# Reshaping a minibinder against a Boletales alcohol dehydrogenase-like protein

A leucine on one of the target's strands lies at the heart of the site, where a helix and a strand of the 72-residue starting binder both meet it. The target is an alcohol dehydrogenase-like N-terminal domain-containing protein from Boletales, possibly just one domain of it. All structures and binding effects here are computed, not measured.

Target: MTRMRAVLIKGGHGPIENLYIGEADKPIPKKGQVLVKIIAFGLNRMDIFQRQGGYPVPPGASSILGVEFSGCVAELGEGVTRWAVGDEVFGLAGGGAYAEFINCEEGLLMKKPGHLSWVEAASIPENYLTGE

Starting binder: PRIYRFNLGGRTIEFVIRSDDDDDDRVIVEVEDVPLTDENLRSVMSLIEESEDDLTIGVSLESDKLRLVALR

Each mutant is built on the best design so far and compared with it. Headings name the binder's changes.

## Phenylalanine in place of Arg42, methionine in place of Glu49, glutamine in place of Leu55

On the binder's helix, Arg42 hydrogen-bonds to the backbone of target Glu17 and Leu19, and Glu49 pairs with target Arg51. Strand residue Leu55 only grazes the target. What do these replacements do?

Predicted affinity decreases. The hydrogen bonds and salt bridge vanish, and the packing of Phe42 and Met49 apparently fails to compensate, though no single change can be blamed.

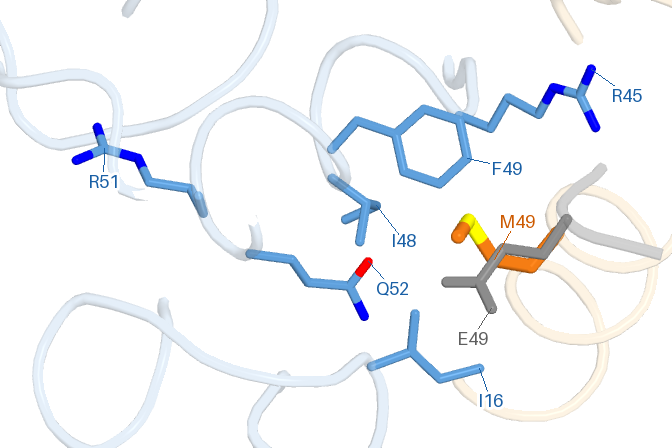
Methionine (orange) in place of binder Glu49 (gray), near target Ile16, Arg45, Ile48 and Arg51 (blue). Only one of the repeated predictions is pictured each time, with dashes for its possible hydrogen bonds; the discussion ignores those that don't recur across predictions.

## Isoleucine in place of Leu41

The binder's helical Leu41 rests on target Val7. Does moving its branch point matter?

The change is predicted to be beneficial and is kept. Ile41 reaches target Phe41 as well as Val7, suggesting a closer fit to this hydrophobic patch.

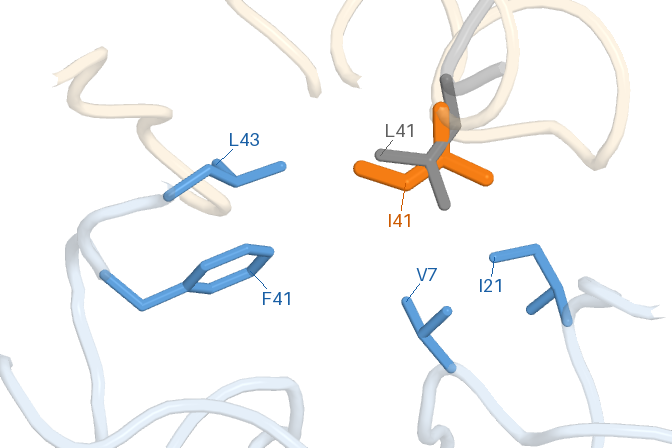
Isoleucine in place of binder Leu41, with target Val7, Ile21, Phe41 and Leu43.

## Phenylalanine in place of Leu36

Leu36, in a binder loop, leans on target Ile21. How does a ring fare there?

It is predicted to be neutral and is not adopted. Phe36 adds target Val7 and Phe41, but binder Ile41 loses its contact with the latter, so the effects may cancel.

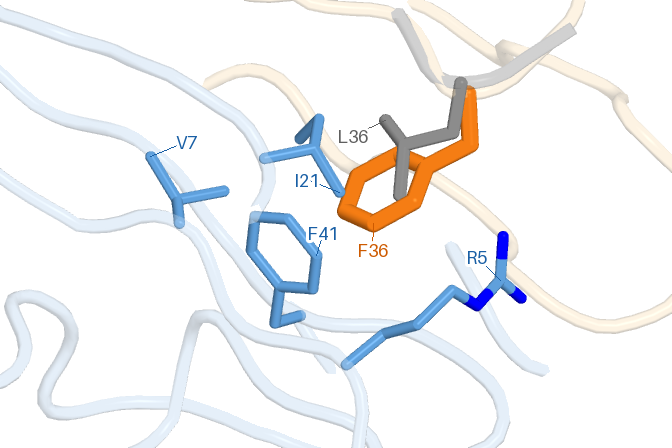
Phenylalanine in place of binder Leu36, with target Arg5, Val7, Ile21 and Phe41.

## Alanine in place of Ser51

The binder's Ser51, in a loop, hydrogen-bonds through its backbone to target Arg45. Does its hydroxyl count?

Predicted affinity holds steady, so serine stays. Alanine makes the same backbone bond, and the hydroxyl seems dispensable.

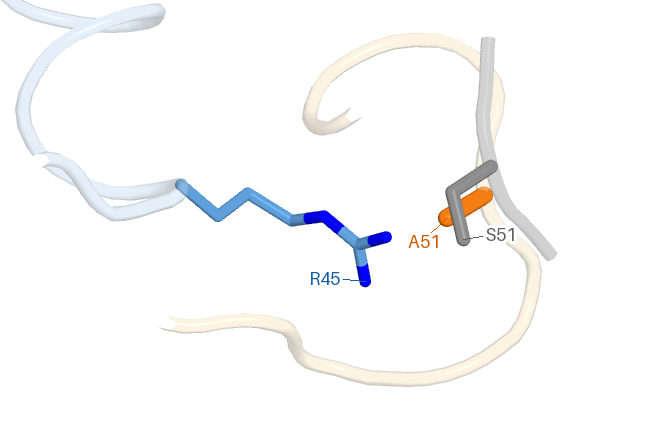
Alanine in place of binder Ser51, beside target Arg45.

## Leucine in place of Ile57

Binder Ile57 pairs backbone to backbone with target Leu43. Can its isomer serve this strand?

The mutant is predicted to bind more weakly. The pairing survives, but binder Ile41, Met45 and Leu61 each lose a contact. Strands tend to favor beta-branched residues, so leucine may seat this one less well.

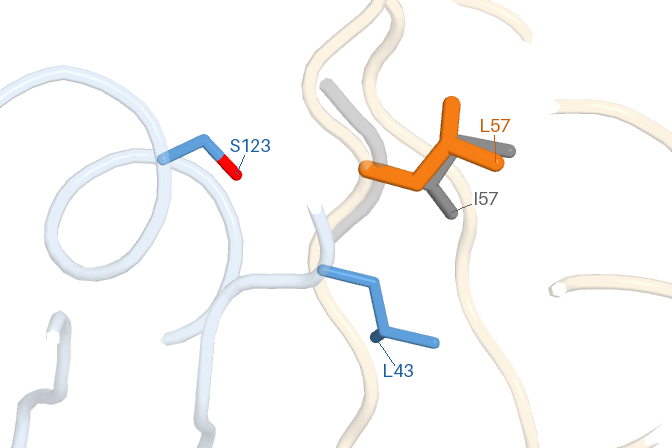
Leucine in place of binder Ile57, with target Leu43 and Ser123.

## Leucine in place of Met45

From the binder's helix, Met45 touches target Ile16, Leu19, Ile48, Arg51 and Tyr98. What happens with a branched side chain?

This change is predicted to be deleterious. Leu45 touches only target Ile16 and Leu43, probably lacking the reach of a longer, unbranched chain.

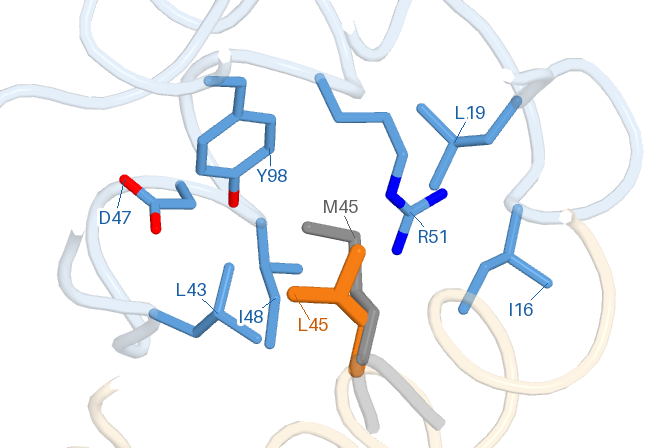
Leucine in place of binder Met45, with target Ile16, Leu19, Leu43, Ile48, Arg51 and Tyr98.

## Lysine in place of Asp38, glutamine in place of Met45, asparagine in place of Ser60

Binder Met45 occupies that same pocket, while helical Asp38 and strand residue Ser60 hydrogen-bond to the backbone of target Ile21 and Ile39, respectively. How does this trio fare?

Predicted affinity increases, and all three changes carry forward. Lys38 and Asn60 give up those bonds, but Gln45 packs against target Ile16, Leu19 and Ile48 while hydrogen-bonding to Arg51 and Tyr98. An amide plausibly suits this partly polar pocket, although its contribution is not isolated.

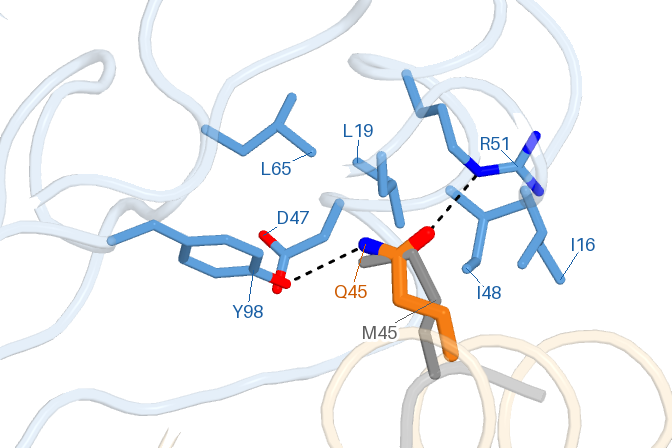
Glutamine in place of binder Met45, with target Ile16, Leu19, Ile48, Arg51 and Tyr98.

## Valine in place of Ser51

Binder Ser51 still offers its backbone to target Arg45. What does valine do here?

Predicted affinity decreases sharply. The backbone bond remains, while binder Leu36 and Ile41 lose some packing. The contacts hardly explain so large a drop; perhaps beta branching strains a loop that accepts serine or alanine.

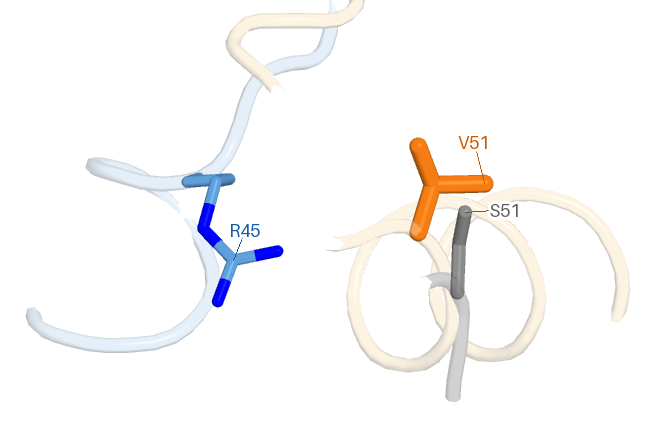
Valine in place of binder Ser51, beside target Arg45.

## Glutamine in place of Arg42, methionine in place of Gln45, valine in place of Glu62

Binder Arg42 bonds to the backbone of target Glu17 and Leu19, and binder Gln45 to target Arg51 and Tyr98. Loop residue Glu62 touches target Ile39. Where does this combination lead?

It is predicted to be deleterious. Gln42 bonds to the backbone of target Ile16 instead, Met45 cannot replace the amide's bonds, and Val62 keeps the old contact. Either helix change could be responsible.

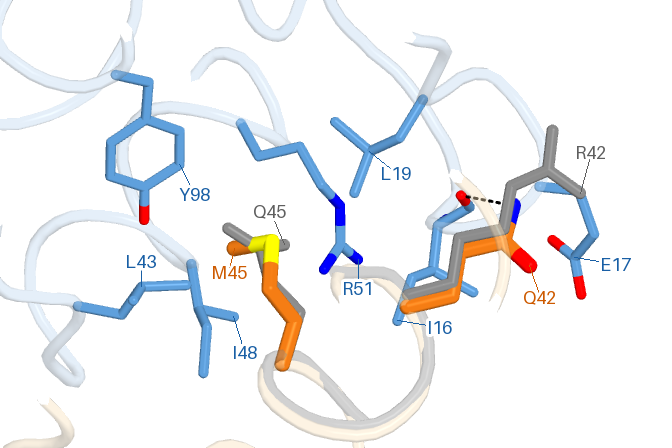
Methionine in place of binder Gln45 and glutamine in place of Arg42, with target Ile16, Glu17, Leu19, Arg51 and Tyr98.

## Alanine in place of Arg42

Binder Arg42 lies along target Ile16, Glu17 and Leu19. What if only a methyl group remains?

Predicted affinity decreases. Ala42 touches only Ile16, and binder Gln45 slips off target Ile16 and Leu19. In this design, arginine seems to help hold the helix down.

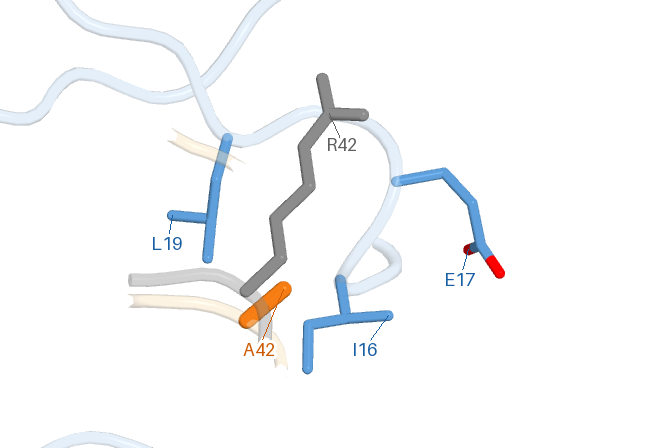
Alanine in place of binder Arg42, with target Ile16, Glu17 and Leu19.

## Glutamate in place of Arg18, alanine in place of Gly58, isoleucine in place of Leu68

The binder's Arg18, in a loop, and Leu68, in a strand, make no lasting target contact. Gly58, in the pairing strand, brushes target Phe41, Gly42 and Val119. Do such peripheral contacts matter?

The mutant is predicted to be beneficial and becomes the best design so far. Ala58 packs against target Val119 and Ala122, perhaps filling a small gap. Glu18 and Ile68 stay clear of the target but could act through the binder's fold.

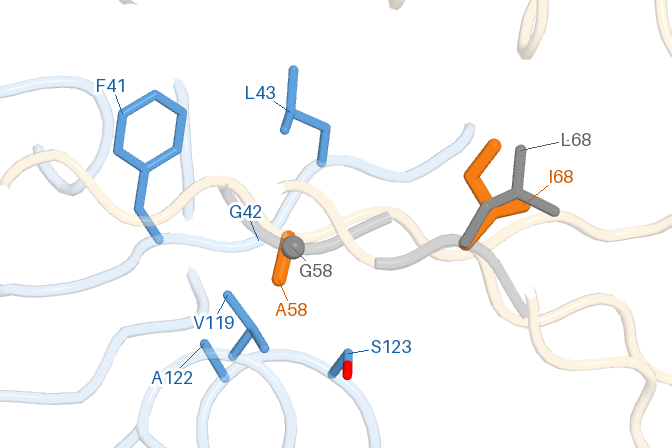
Alanine in place of binder Gly58 and isoleucine in place of Leu68, with target Phe41, Gly42, Val119 and Ala122.

## Isoleucine in place of Phe6, threonine in place of Ile28, alanine in place of Arg42

Binder strand residues Phe6 and Ile28 have no steady target partner here, whereas Arg42 retains its bonds to target Glu17 and Leu19. What is the combined effect?

Predicted affinity is essentially unchanged, and none is kept. Ala42 again loses the bonds, while Ile6 and Thr28 make no lasting contact. The contacts do not explain why alanine is tolerated this time.

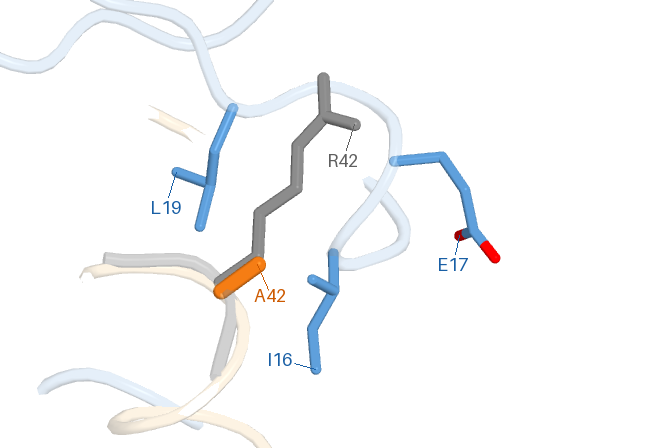
Alanine in place of binder Arg42, near target Ile16, Glu17 and Leu19.

## Phenylalanine in place of Leu36, isoleucine in place of Leu55, valine in place of Leu66

Binder Leu36 now touches target Val7, Ile21 and Phe41. In the binder's strands, Leu55 skims target Leu43, Asn44 and Arg45, and Leu66 has no steady partner. What follows from replacing these leucines?

Predicted affinity increases, and all three are retained. Phe36 adds target Arg5, while Ile55 and Val66 gain no contacts. Since Phe36 alone was neutral earlier, the gain may owe something to beta-branched residues steadying the strands, or to the intervening changes.

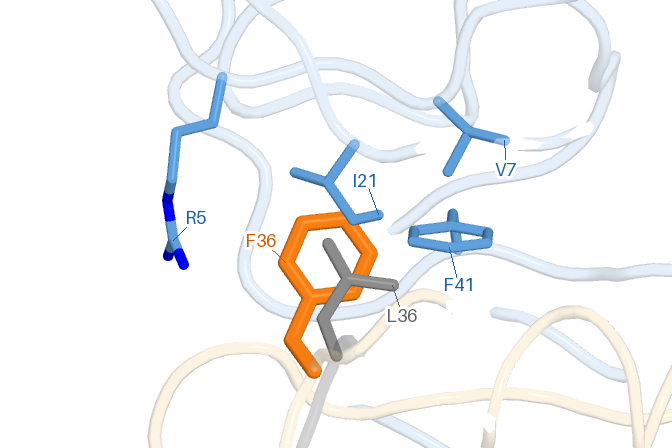
Phenylalanine in place of binder Leu36, near target Arg5, Val7, Ile21 and Phe41.

## Valine in place of Thr37, methionine in place of Ile48, isoleucine in place of Asp53

The binder's helical Ile48 packs against target Leu43, Asn44, Arg45 and Ile48. In its loops, Thr37 grazes target Ile21 and Asp53 bonds through its backbone to target Arg45. How does this set perform?

It is predicted to be deleterious. All three positions keep their partners, so their contacts explain little. Two polar loop residues become hydrophobic without gaining packing, which may be costly.

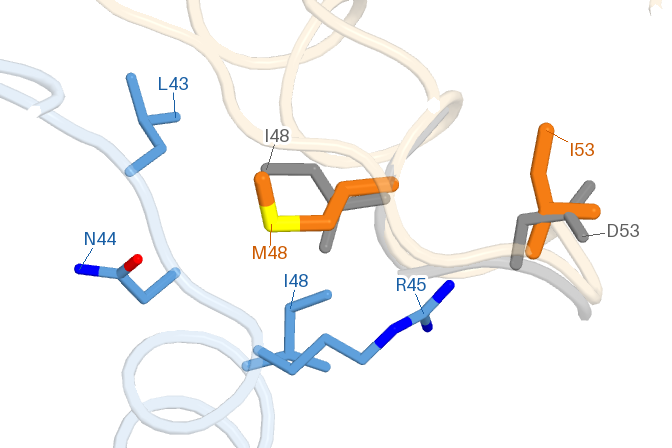
Methionine in place of binder Ile48 and isoleucine in place of Asp53, with target Leu43, Asn44, Arg45 and Ile48.

## Alanine in place of Ser51, valine in place of Ile57, lysine in place of Glu62

Binder Ser51 bonds to target Arg45, Ile57 pairs with and packs on target Leu43, and Glu62 forms a salt bridge with target Lys37. What do these changes bring?

They are predicted to be neutral and are set aside. Ala51 and Val57 preserve their contacts, consistent with a small loop residue and a beta-branched strand residue sufficing. Lys62 forfeits the salt bridge at no evident net cost.

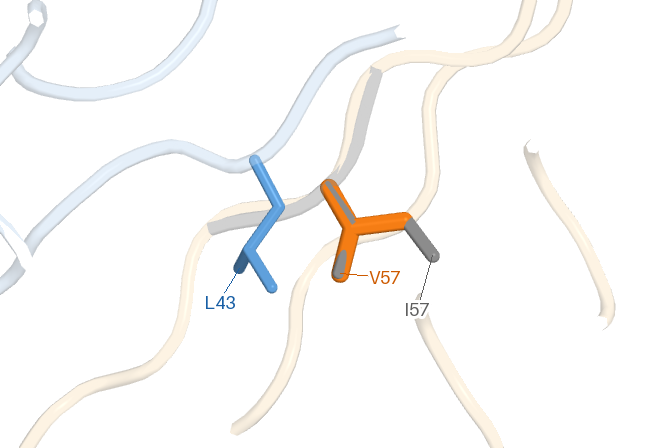
Valine in place of binder Ile57, beside target Leu43.

## Tryptophan in place of Arg42, leucine in place of Thr56, phenylalanine in place of Asn60

Binder Arg42 engages target Ile16, Glu17 and Leu19. On the pairing strand, Thr56 touches target Ser123, and Asn60 lightly meets target Ile39, Ala40, Trp118 and Val119. What does added bulk do?

Predicted affinity decreases steeply. Trp42 still packs and hydrogen-bonds, and Phe60 packs against all four neighbors, but Leu56 leaves target Ser123 and binder Ala58 loses target Ala122. Crowding may displace the strand, though no change is tested alone.

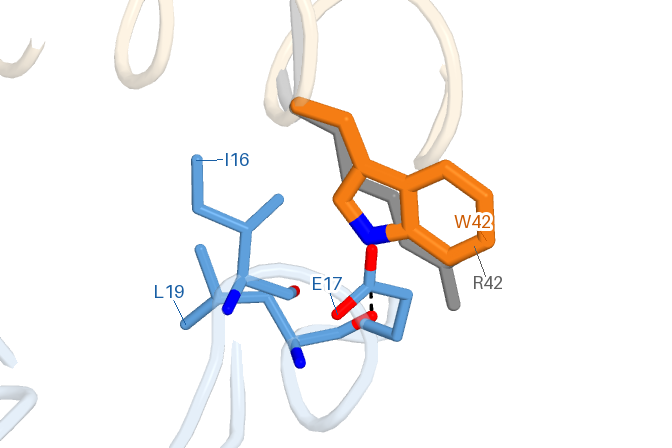
Tryptophan in place of binder Arg42, with target Ile16, Glu17 and Leu19.

## The resulting design

The best design overall is the mutant that introduces Phe36, Ile55 and Val66. It also carries Glu18, Lys38, Ile41, Gln45, Ala58, Asn60 and Ile68. Its predicted affinity is far above the starting binder's, and its interface is modelled with confidence.

Final binder: PRIYRFNLGGRTIEFVIESDDDDDDRVIVEVEDVPFTKENIRSVQSLIEESEDDITIAVNLESDKVRIVALR

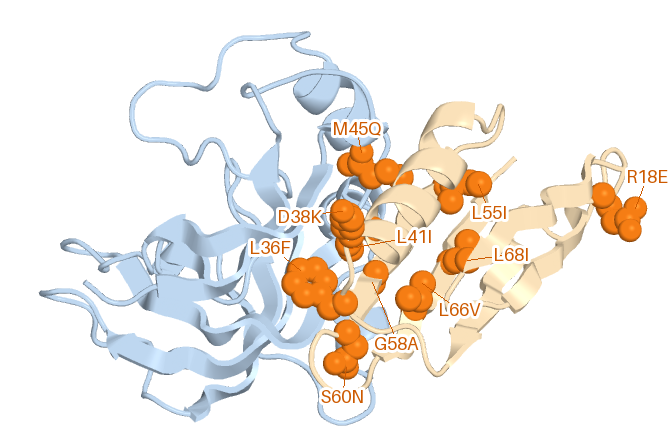
The final complex, with the target pale blue, the binder pale orange and side chains that differ from the start as orange spheres.

## What this target wants

The predictions favor a binder strand whose positions 57, 59 and 61 pair with the backbone of target Leu43, Phe41 and Ile39. Position 57 suits a beta-branched side chain, and the best design puts a small alanine at 58, facing target Val119 and Ala122.

On the binder's helix, they favor isoleucine at 41 against target Val7, and a long, unbranched residue at 45, with glutamine able to bond to target Arg51 and Tyr98. Arginine is the safest choice at 42, although alanine is tolerated in one combination. Binder Ile48 packs beside target Leu43, Glu49 pairs with target Arg51, and Phe36 covers the patch around target Ile21.

The predictions argue against leucine at binder positions 45 and 57, and strongly against valine at 51, where serine or alanine serves. Less certainly, they discourage hydrophobic residues at 37 and 53 and added bulk at 42, 56 and 60, even where it makes new contacts.